Researcher: The target is a DUF3718 domain-containing protein from Gammaproteobacteria.

Target sequence: MKPLNLCFVILFFSLPIMANEFSQANKLSKTPGFDKIKLTYEKCVLTKGVRFAKVSTLSETIKFAPLACKRELLAIRKFFLHSAFKQAVIIELVDSIRAGVEIDLINTVYKERLKYVK

Starting antibody Fv: VH: EVQLVESGGALVQPGRSLRLSCAASGFTNGIAYSHWVRQAPGKGLEWVSGIFENVGFAGYADSVKGRFTISRDNAKNSLYLQVNSLRAEDTALYYCVKIGYEYDSPSVEVILEMYWGQGTLVTVSS VL: DIVMTQFPLSLPVTPGEPASISCRSSQSLLNIDGDNLLDWYLQKPGQSPQLLIYLASDRASGVPDRFSGSGSGTDFTLKISRVEAEDVGVYYCMQAYDDPTFGQGTRLEIK

The two are predicted to dock like this:
Amino acid sequence: MKPLNLCFVILFFSLPIMANEFSQANKLSKTPGFDKIKLTYEKCVLTKGVRFAKVSTLSETIKFAPLACKRELLAIRKFFLHSAFKQAVIIELVDSIRAGVEIDLINTVYKERLKYVK
Amino acid sequence: EVQLVESGGALVQPGRSLRLSCAASGFTNGIAYSHWVRQAPGKGLEWVSGIFENVGFAGYADSVKGRFTISRDNAKNSLYLQVNSLRAEDTALYYCVKIGYEYDSPSVEVILEMYWGQGTLVTVSS
Amino acid sequence: DIVMTQFPLSLPVTPGEPASISCRSSQSLLNIDGDNLLDWYLQKPGQSPQLLIYLASDRASGVPDRFSGSGSGTDFTLKISRVEAEDVGVYYCMQAYDDPTFGQGTRLEIK
């Protein structure tokens, strides 16, 4: 029996949604107007991360720096208002962006905390 | 000044095809999304199709899936709706709708701008 | 499809008086971020529709503050605090949670 090819995998709701969302997220991040919205969120999270790392635990910093930037994350979601995307797809796109920024936050916080090790 | 001008509507028999066009001019903001919305005579509004301009992802209402195709030409700044296998219930005024945004960095606000054309009439009659 | 139901379908009002239009959806329009994905549109006689309210309560650019939207989940209301002659037309709610669908429309008339 032949294994399922990529076309059959794309026909399943969860997997085709994930594959299509990932490809479109790459195109989306290159859209000039969207870059500014995304950059504002990134800068907010990383700036808060550096500041919180000076006075908080690693766990607290990673948790609370993104929460301090909720307005900036909501601006990203507002960009998708009246798109042709279904809510499930928009949720996955925004979550992918948030997760990527949080990875950058983790790296930045570790670099900053190394400055305070006695 | 922002202008959306639809064209391509006509009187046609059932089963025929048309290509509706929407020409856009005067935009100072980038256009993110475009839609076709129709209104049957004396009736309410019905969304037909939408497209994410820069990504090319398209959506369709169930009533037109497989018969209608939305597309765009970036070089001409034009939106199209290919309407195939037309039925009497497709008789409507077809509006082009374009959605842009303005981002105010100091306030962290996305301001939605929505523009509608005047419509192009499709009449499907025996 | 999400069914949008408006009431009343016809609304005669006296100028200067308030008006209220209700919209009910067949499922919740509240997304995970706490936004209600509901728009209100006005189509004046002989004109194309125009956006009045989005996200249930946010006024679009240039819309007078006498228009306000409220509600959450499945029940939404558009209010006009003092109706003016220019407010005559058909009002539509629309959900943007899934493939967009409109209510039947509410015809606001001056009596």

Modeller: Every structure and binding outcome discussed here is computed, not measured.

Researcher: Numbering sequentially along each chain, heavy (HC) and light (LC), what does HC Y103F do?

Modeller: It ranks about level with the starting design, which remains the current lead. In CDR-H3, HC Tyr103 lies against target Lys36, Ile37 and Thr40 and hydrogen bonds to Thr40. Phenylalanine keeps that packing but lacks the hydroxyl, so the hydrogen bond appears to contribute little.

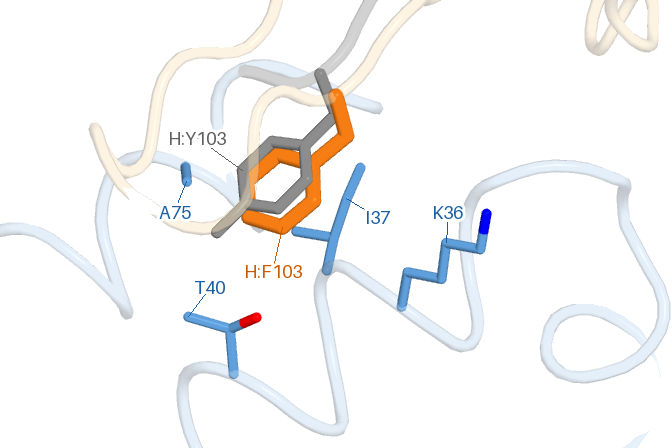
HC Y103F, with the old side chain in gray, the new one in orange, and target Lys36, Ile37, Thr40 and Ala75 in blue. Each close-up shows one of several predicted models, with close polar atoms joined by dashes; the text counts only contacts that most of the models share.

Researcher: What about glutamine there, HC Y103Q?

Modeller: That is computed to be unfavorable. The mutant cannot be placed reliably on the target, so its contacts are unknown. A flexible, polar amide may be a poor substitute for a ring beside nonpolar target Ile37.

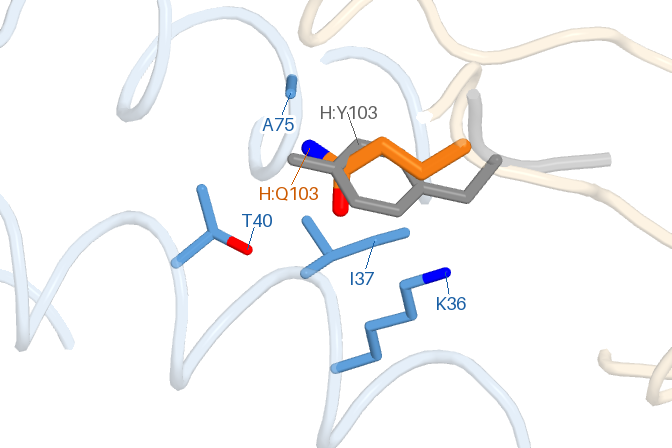
HC Y103Q beside target Lys36, Ile37, Thr40 and Ala75.

Researcher: How does HC N54L + LC Y97S fare?

Modeller: It ranks far lower, with no dependable model of the complex. In the current lead, HC Asn54 of CDR-H2 touches target Thr31, and LC Tyr97 of CDR-L3 rests on target Gln87. Making the first nonpolar or shrinking the second could each be costly, and this mutant cannot separate them.

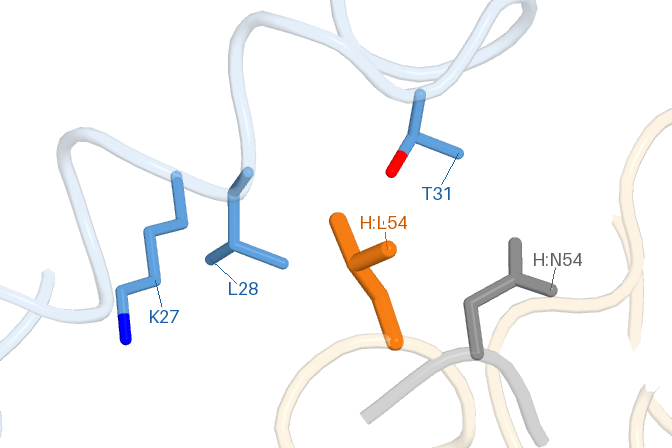
HC N54L near target Lys27, Leu28 and Thr31.

Researcher: And HC F52D + HC V55A, both in CDR-H2?

Modeller: This mutant is expected to be a weaker binder, and its placement is uncertain. HC Phe52 normally sits among target Leu28, Phe79, Phe80 and Phe85, while HC Val55 meets target Gln24 and Lys27. Aspartate would bring a charge into a hydrophobic patch and alanine would fill less space, so either may contribute.

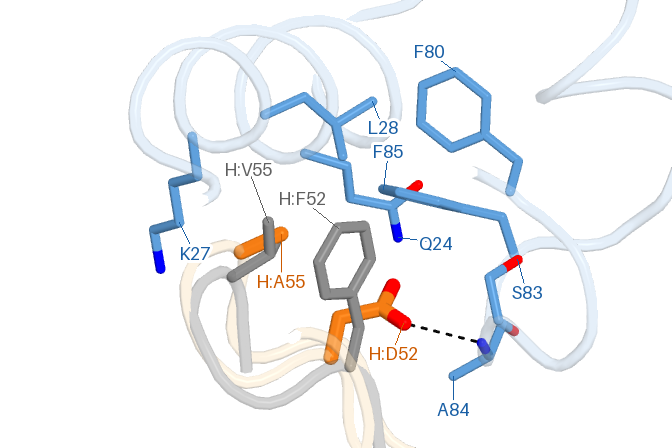
HC F52D + HC V55A with target Gln24, Lys27, Leu28, Phe80, Ser83, Ala84 and Phe85.

Researcher: What happens with HC Y33W + LC D98E?

Modeller: The pair ranks lower and yields no trustworthy geometry. HC Tyr33 of CDR-H1 hydrogen bonds to the backbone of target Phe79 and packs against Phe79, Phe80, His82 and Ser83. LC Asp98 of CDR-L3 forms a salt bridge with target Lys86. Both replacements keep the general chemistry but are larger, which suggests a problem of fit at one site or both.

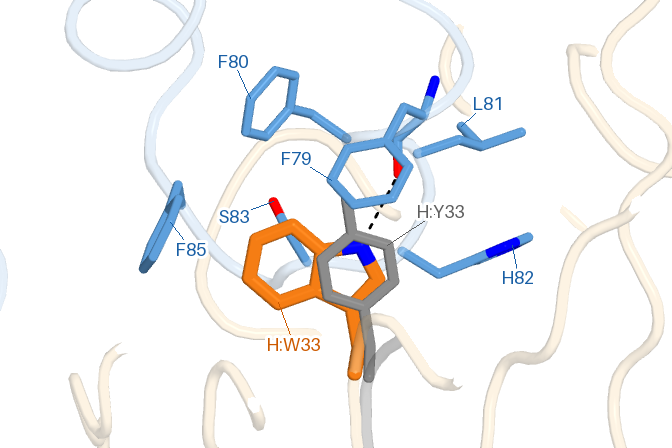
HC Y33W among target Phe79, Phe80, Leu81, His82, Ser83 and Phe85.

Researcher: And with HC Y33P + LC N31D?

Modeller: That is computed to be strongly unfavorable, and the binding mode is unresolved. Proline cannot supply the side-chain hydrogen bond from HC Tyr33 to target Phe79, and it may distort the loop. LC Asn31 of CDR-L1 only grazes target Arg77 and Gln87, though a cost from the added charge cannot be excluded.

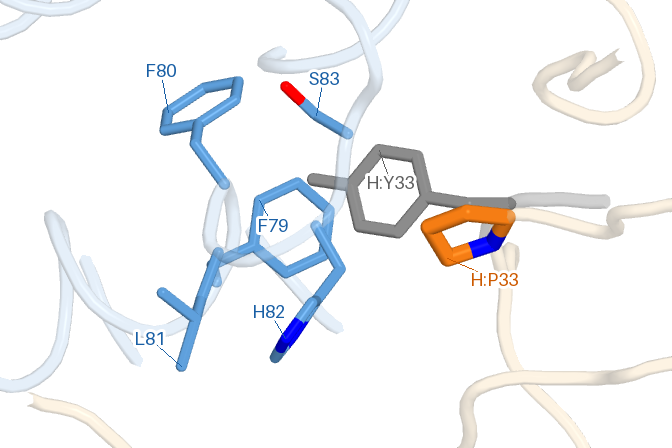
HC Y33P with target Phe79, Phe80, Leu81, His82 and Ser83.

Researcher: What does LC A96L do in CDR-L3?

Modeller: It ranks higher and becomes the current lead. LC Ala96 hardly reaches target Gln87, whereas leucine packs against target His82. Elsewhere, HC His35 gains contact with target Ala84 and LC Leu37 with target Leu81, while HC Tyr33 loses target Phe80. The larger nonpolar side chain probably fills space beside His82 that alanine leaves open.

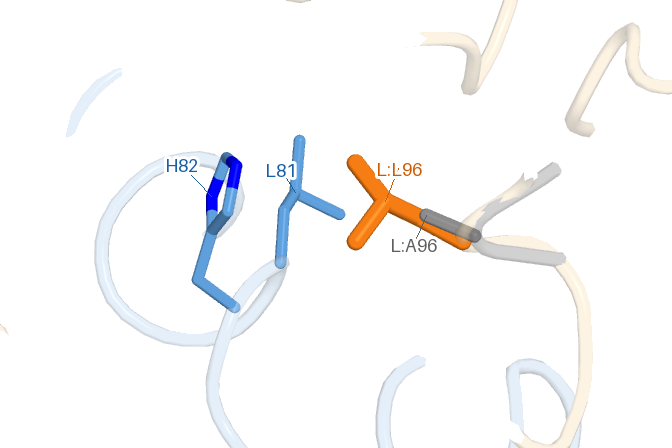
LC A96L beside target Leu81 and His82.

Researcher: On that background, how does HC F52H compare?

Modeller: A weaker binder is expected, with no reliable bound structure. HC Phe52 in the current lead contacts target Leu28, Thr31, Phe80 and Phe85. Histidine keeps a ring but is smaller and more polar, so this single mutation suggests that the patch needs more than aromatic character alone.

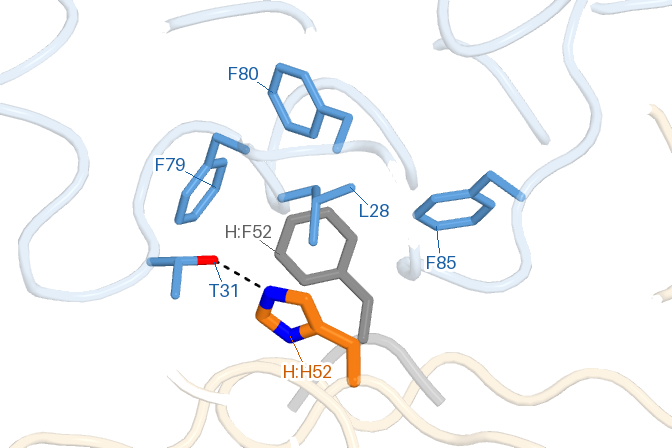
HC F52H among target Leu28, Thr31, Phe79, Phe80 and Phe85.

Researcher: What about HC M114N + LC Y97L?

Modeller: It is computed to be roughly neutral and is not carried forward. HC Met114 of CDR-H3 only brushes target His82, and asparagine makes no consistent contact. LC Tyr97 packs against target Gln87 and shares a backbone hydrogen bond with it, while leucine retains only a marginal touch. Neither original side chain seems essential.

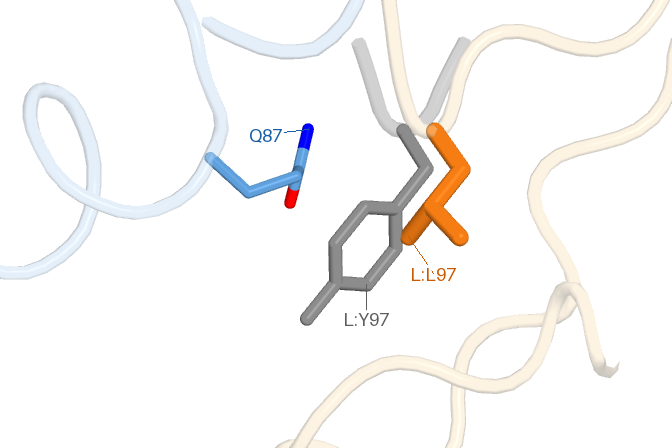
LC Y97L next to target Gln87.

Researcher: How does HC Y33H + LC D39L come out?

Modeller: Far lower in the ranking, with a structure too uncertain to read. HC Tyr33 normally bonds to the backbone of target Phe79, and LC Asp39 of CDR-L1 hydrogen bonds to target His82. Histidine can still donate a hydrogen bond, but a leucine side chain can form none. Chemistry therefore points toward LC D39L, although the pair does not isolate it.

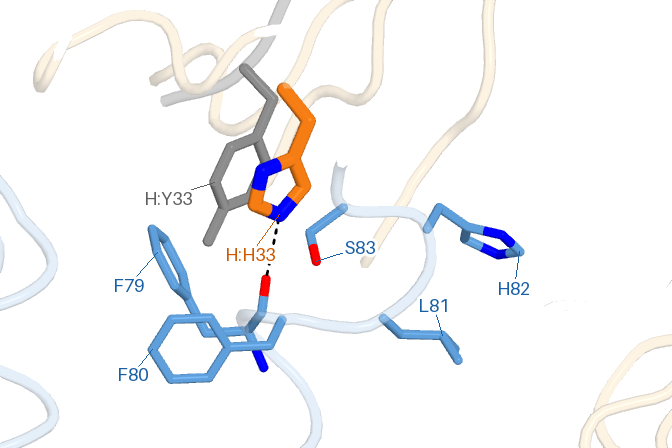
HC Y33H with target Phe79, Phe80, Leu81, His82 and Ser83.

Researcher: And HC M114Y alone?

Modeller: It is expected to be a much weaker binder, and no convincing complex emerges. The faint contact between HC Met114 and target His82 does not explain so large an effect. Since the smaller asparagine is tolerated alongside LC Y97L, a bulky, rigid ring may crowd this site or disturb the antibody's own packing.

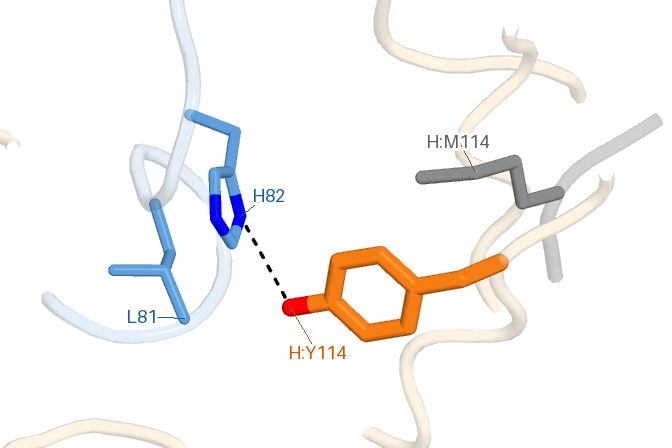
HC M114Y near target Leu81 and His82.

Researcher: What is the result of HC A32G + HC F57L?

Modeller: The ranking is essentially unchanged, so the current lead stays. In CDR-H2, HC Leu57 preserves the phenylalanine's contacts with target Gln24 and Phe85. In CDR-H1, HC Gly32 gives up the alanine's contact with target Phe79, while HC Ile31 picks up target Thr31, Gly33 and Phe34. HC His35 also loses target Ala84, and HC Asn54 loses a hydrogen bond to the backbone of target Lys30. These gains and losses may cancel.

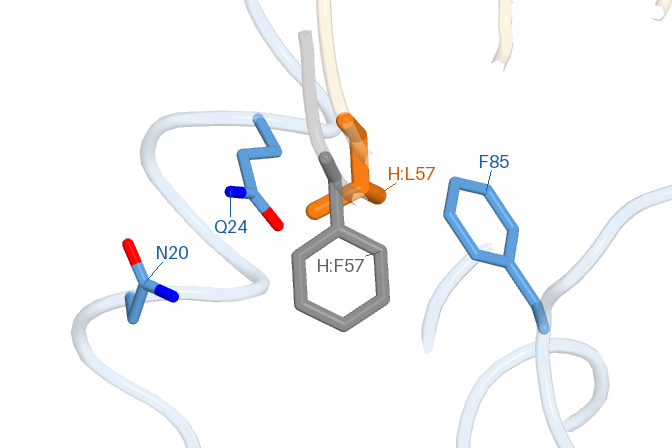
HC F57L beside target Asn20, Gln24 and Phe85.

Researcher: How about HC Y33H + HC Y103V?

Modeller: This pair is computed to be favorable and joins LC A96L in the current lead. HC His33 keeps the hydrogen bond to the backbone of target Phe79 and the packing against His82 and Ser83. HC Val103 retains only target Ile37. HC Phe52 gains target Phe79, and HC Phe57 gains target Glu21 and Ala84. Against that, HC His35 loses target Ala84, HC Leu112 loses target His82, and LC Asp33 loses its salt bridge to target Arg77.

The smaller side chains may let CDR-H2 settle closer, but neither mutation can take the credit alone. Seeing histidine accommodated here does add to the suspicion about LC D39L.

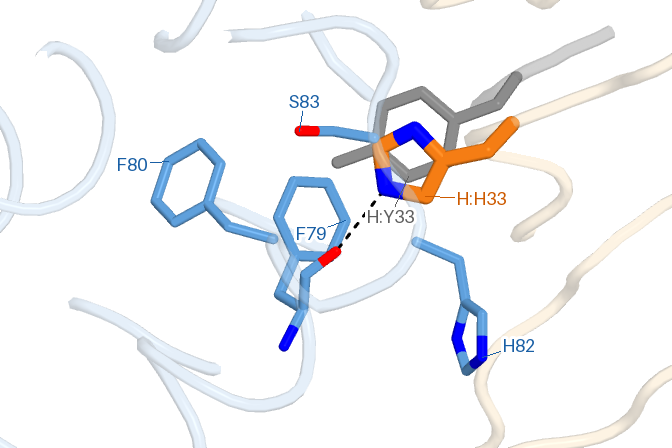
HC Y33H against target Phe79, Phe80, His82 and Ser83.

Researcher: What does HC N54S do?

Modeller: It ranks about the same and is not adopted. Serine keeps the asparagine's packing against target Thr31 and adds hydrogen bonds to Thr31 and the backbone of target Lys27. New hydrogen bonds need not bring a net gain, perhaps because they replace bonds to water. HC Phe57 also loses contact with target Glu21.

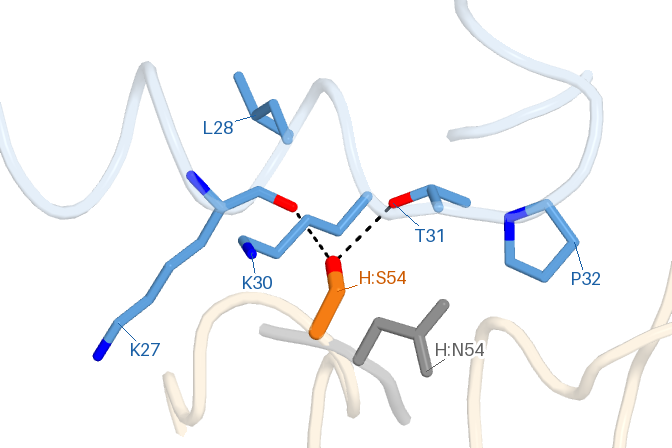
HC N54S with target Lys27, Leu28, Lys30, Thr31 and Pro32.

Researcher: And HC F52Y + LC L37S?

Modeller: Much weaker binding is expected, and the new contacts cannot be assigned. HC Phe52 is surrounded by target Leu28, Phe79, Phe80, Ser83 and Phe85, where an added hydroxyl may lack room or a partner. In CDR-L1, serine would probably give up the packing of LC Leu37 against target Gln87. Either could be responsible.

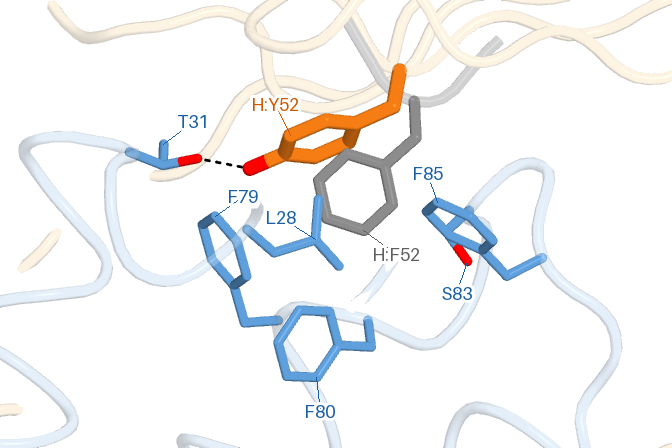
HC F52Y among target Leu28, Thr31, Phe79, Phe80, Ser83 and Phe85.

Researcher: Where does HC H35Q + LC L55F rank?

Modeller: Far lower than the current lead, without a credible bound arrangement. HC His35 of CDR-H1 hydrogen bonds to the backbone of target His82, and LC Leu55 of CDR-L2 lies against target Leu81. Glutamine may miss the geometry of that bond, or phenylalanine may be too large beside Leu81.

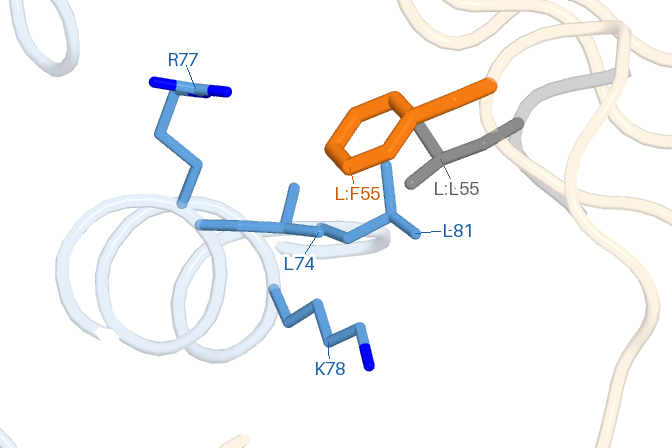
LC L55F near target Leu74, Arg77, Lys78 and Leu81.

Researcher: What happens with HC N54S + HC E102D?

Modeller: It is expected to be a stronger binder and becomes the current lead. HC Ser54 keeps the packing against target Thr31 and adds a hydrogen bond to it. Neither glutamate nor aspartate at HC position 102 contacts the target consistently, but the neighbors in CDR-H3 change. HC Val103 gains packing against target Gly33 and a backbone hydrogen bond to target Lys36, HC Asp104 gains a salt bridge to that lysine, and HC Val108 loses target Thr40.

Because HC N54S alone is neutral, HC E102D appears to make the difference, by itself or together with the serine. The shorter side chain may act indirectly by reshaping the loop.

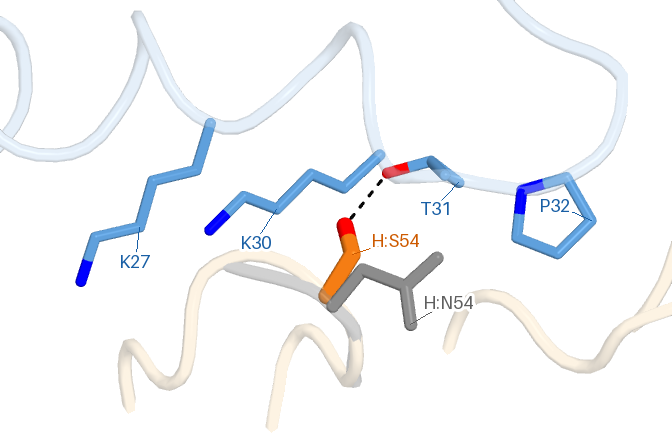
HC N54S beside target Lys27, Lys30, Thr31 and Pro32.

Researcher: Which design is best overall?

Modeller: The one carrying HC Y33H + HC N54S + HC E102D + HC Y103V + LC A96L. It ranks far higher than the starting design, though its interface is predicted with only moderate confidence.

Final sequence: VH: EVQLVESGGALVQPGRSLRLSCAASGFTNGIAHSHWVRQAPGKGLEWVSGIFESVGFAGYADSVKGRFTISRDNAKNSLYLQVNSLRAEDTALYYCVKIGYDVDSPSVEVILEMYWGQGTLVTVSS VL: DIVMTQFPLSLPVTPGEPASISCRSSQSLLNIDGDNLLDWYLQKPGQSPQLLIYLASDRASGVPDRFSGSGSGTDFTLKISRVEAEDVGVYYCMQLYDDPTFGQGTRLEIK

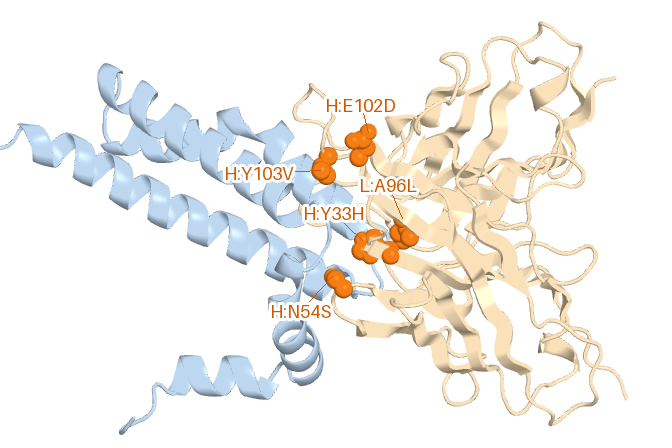
The whole final complex, with the target in pale blue, the binder in pale orange and the side chains that differ from the start as orange spheres.

Researcher: What does this target want from a binder?

Modeller: The predictions favor a close fit around the target stretch from Phe79 to Phe85. HC His33 and HC His35 hydrogen bond to its backbone, LC Asp39 bonds to target His82, and leucines at LC positions 55 and 96 cover target Leu81, with the latter also reaching His82. That leucine at LC position 96 is the only mutation that ranks higher on its own. The hydrophobic patch of target Leu28, Phe79, Phe80 and Phe85 appears best served by phenylalanine at HC position 52.

Around this core, the models favor a nonpolar surface at HC position 103 against target Ile37, and accept a small polar residue at HC position 54 beside target Thr31. Acidic side chains meet the target's basic ones: HC Asp104 pairs with Lys36, HC Glu109 with Arg71 and Lys78, LC Asp35 with Arg77, LC Asp58 with Lys78, and LC Asp98 and Asp99 with Lys86. No mutant isolates the value of those salt bridges.

The predictions disfavor histidine at HC position 52, glutamine at HC position 103 and tyrosine at HC position 114. With less certainty, since the evidence comes from paired mutations, they also argue against aspartate or tyrosine at HC position 52, tryptophan or proline at HC position 33, and replacing HC His35 or LC Asp39, the hydrogen-bond partners of target His82.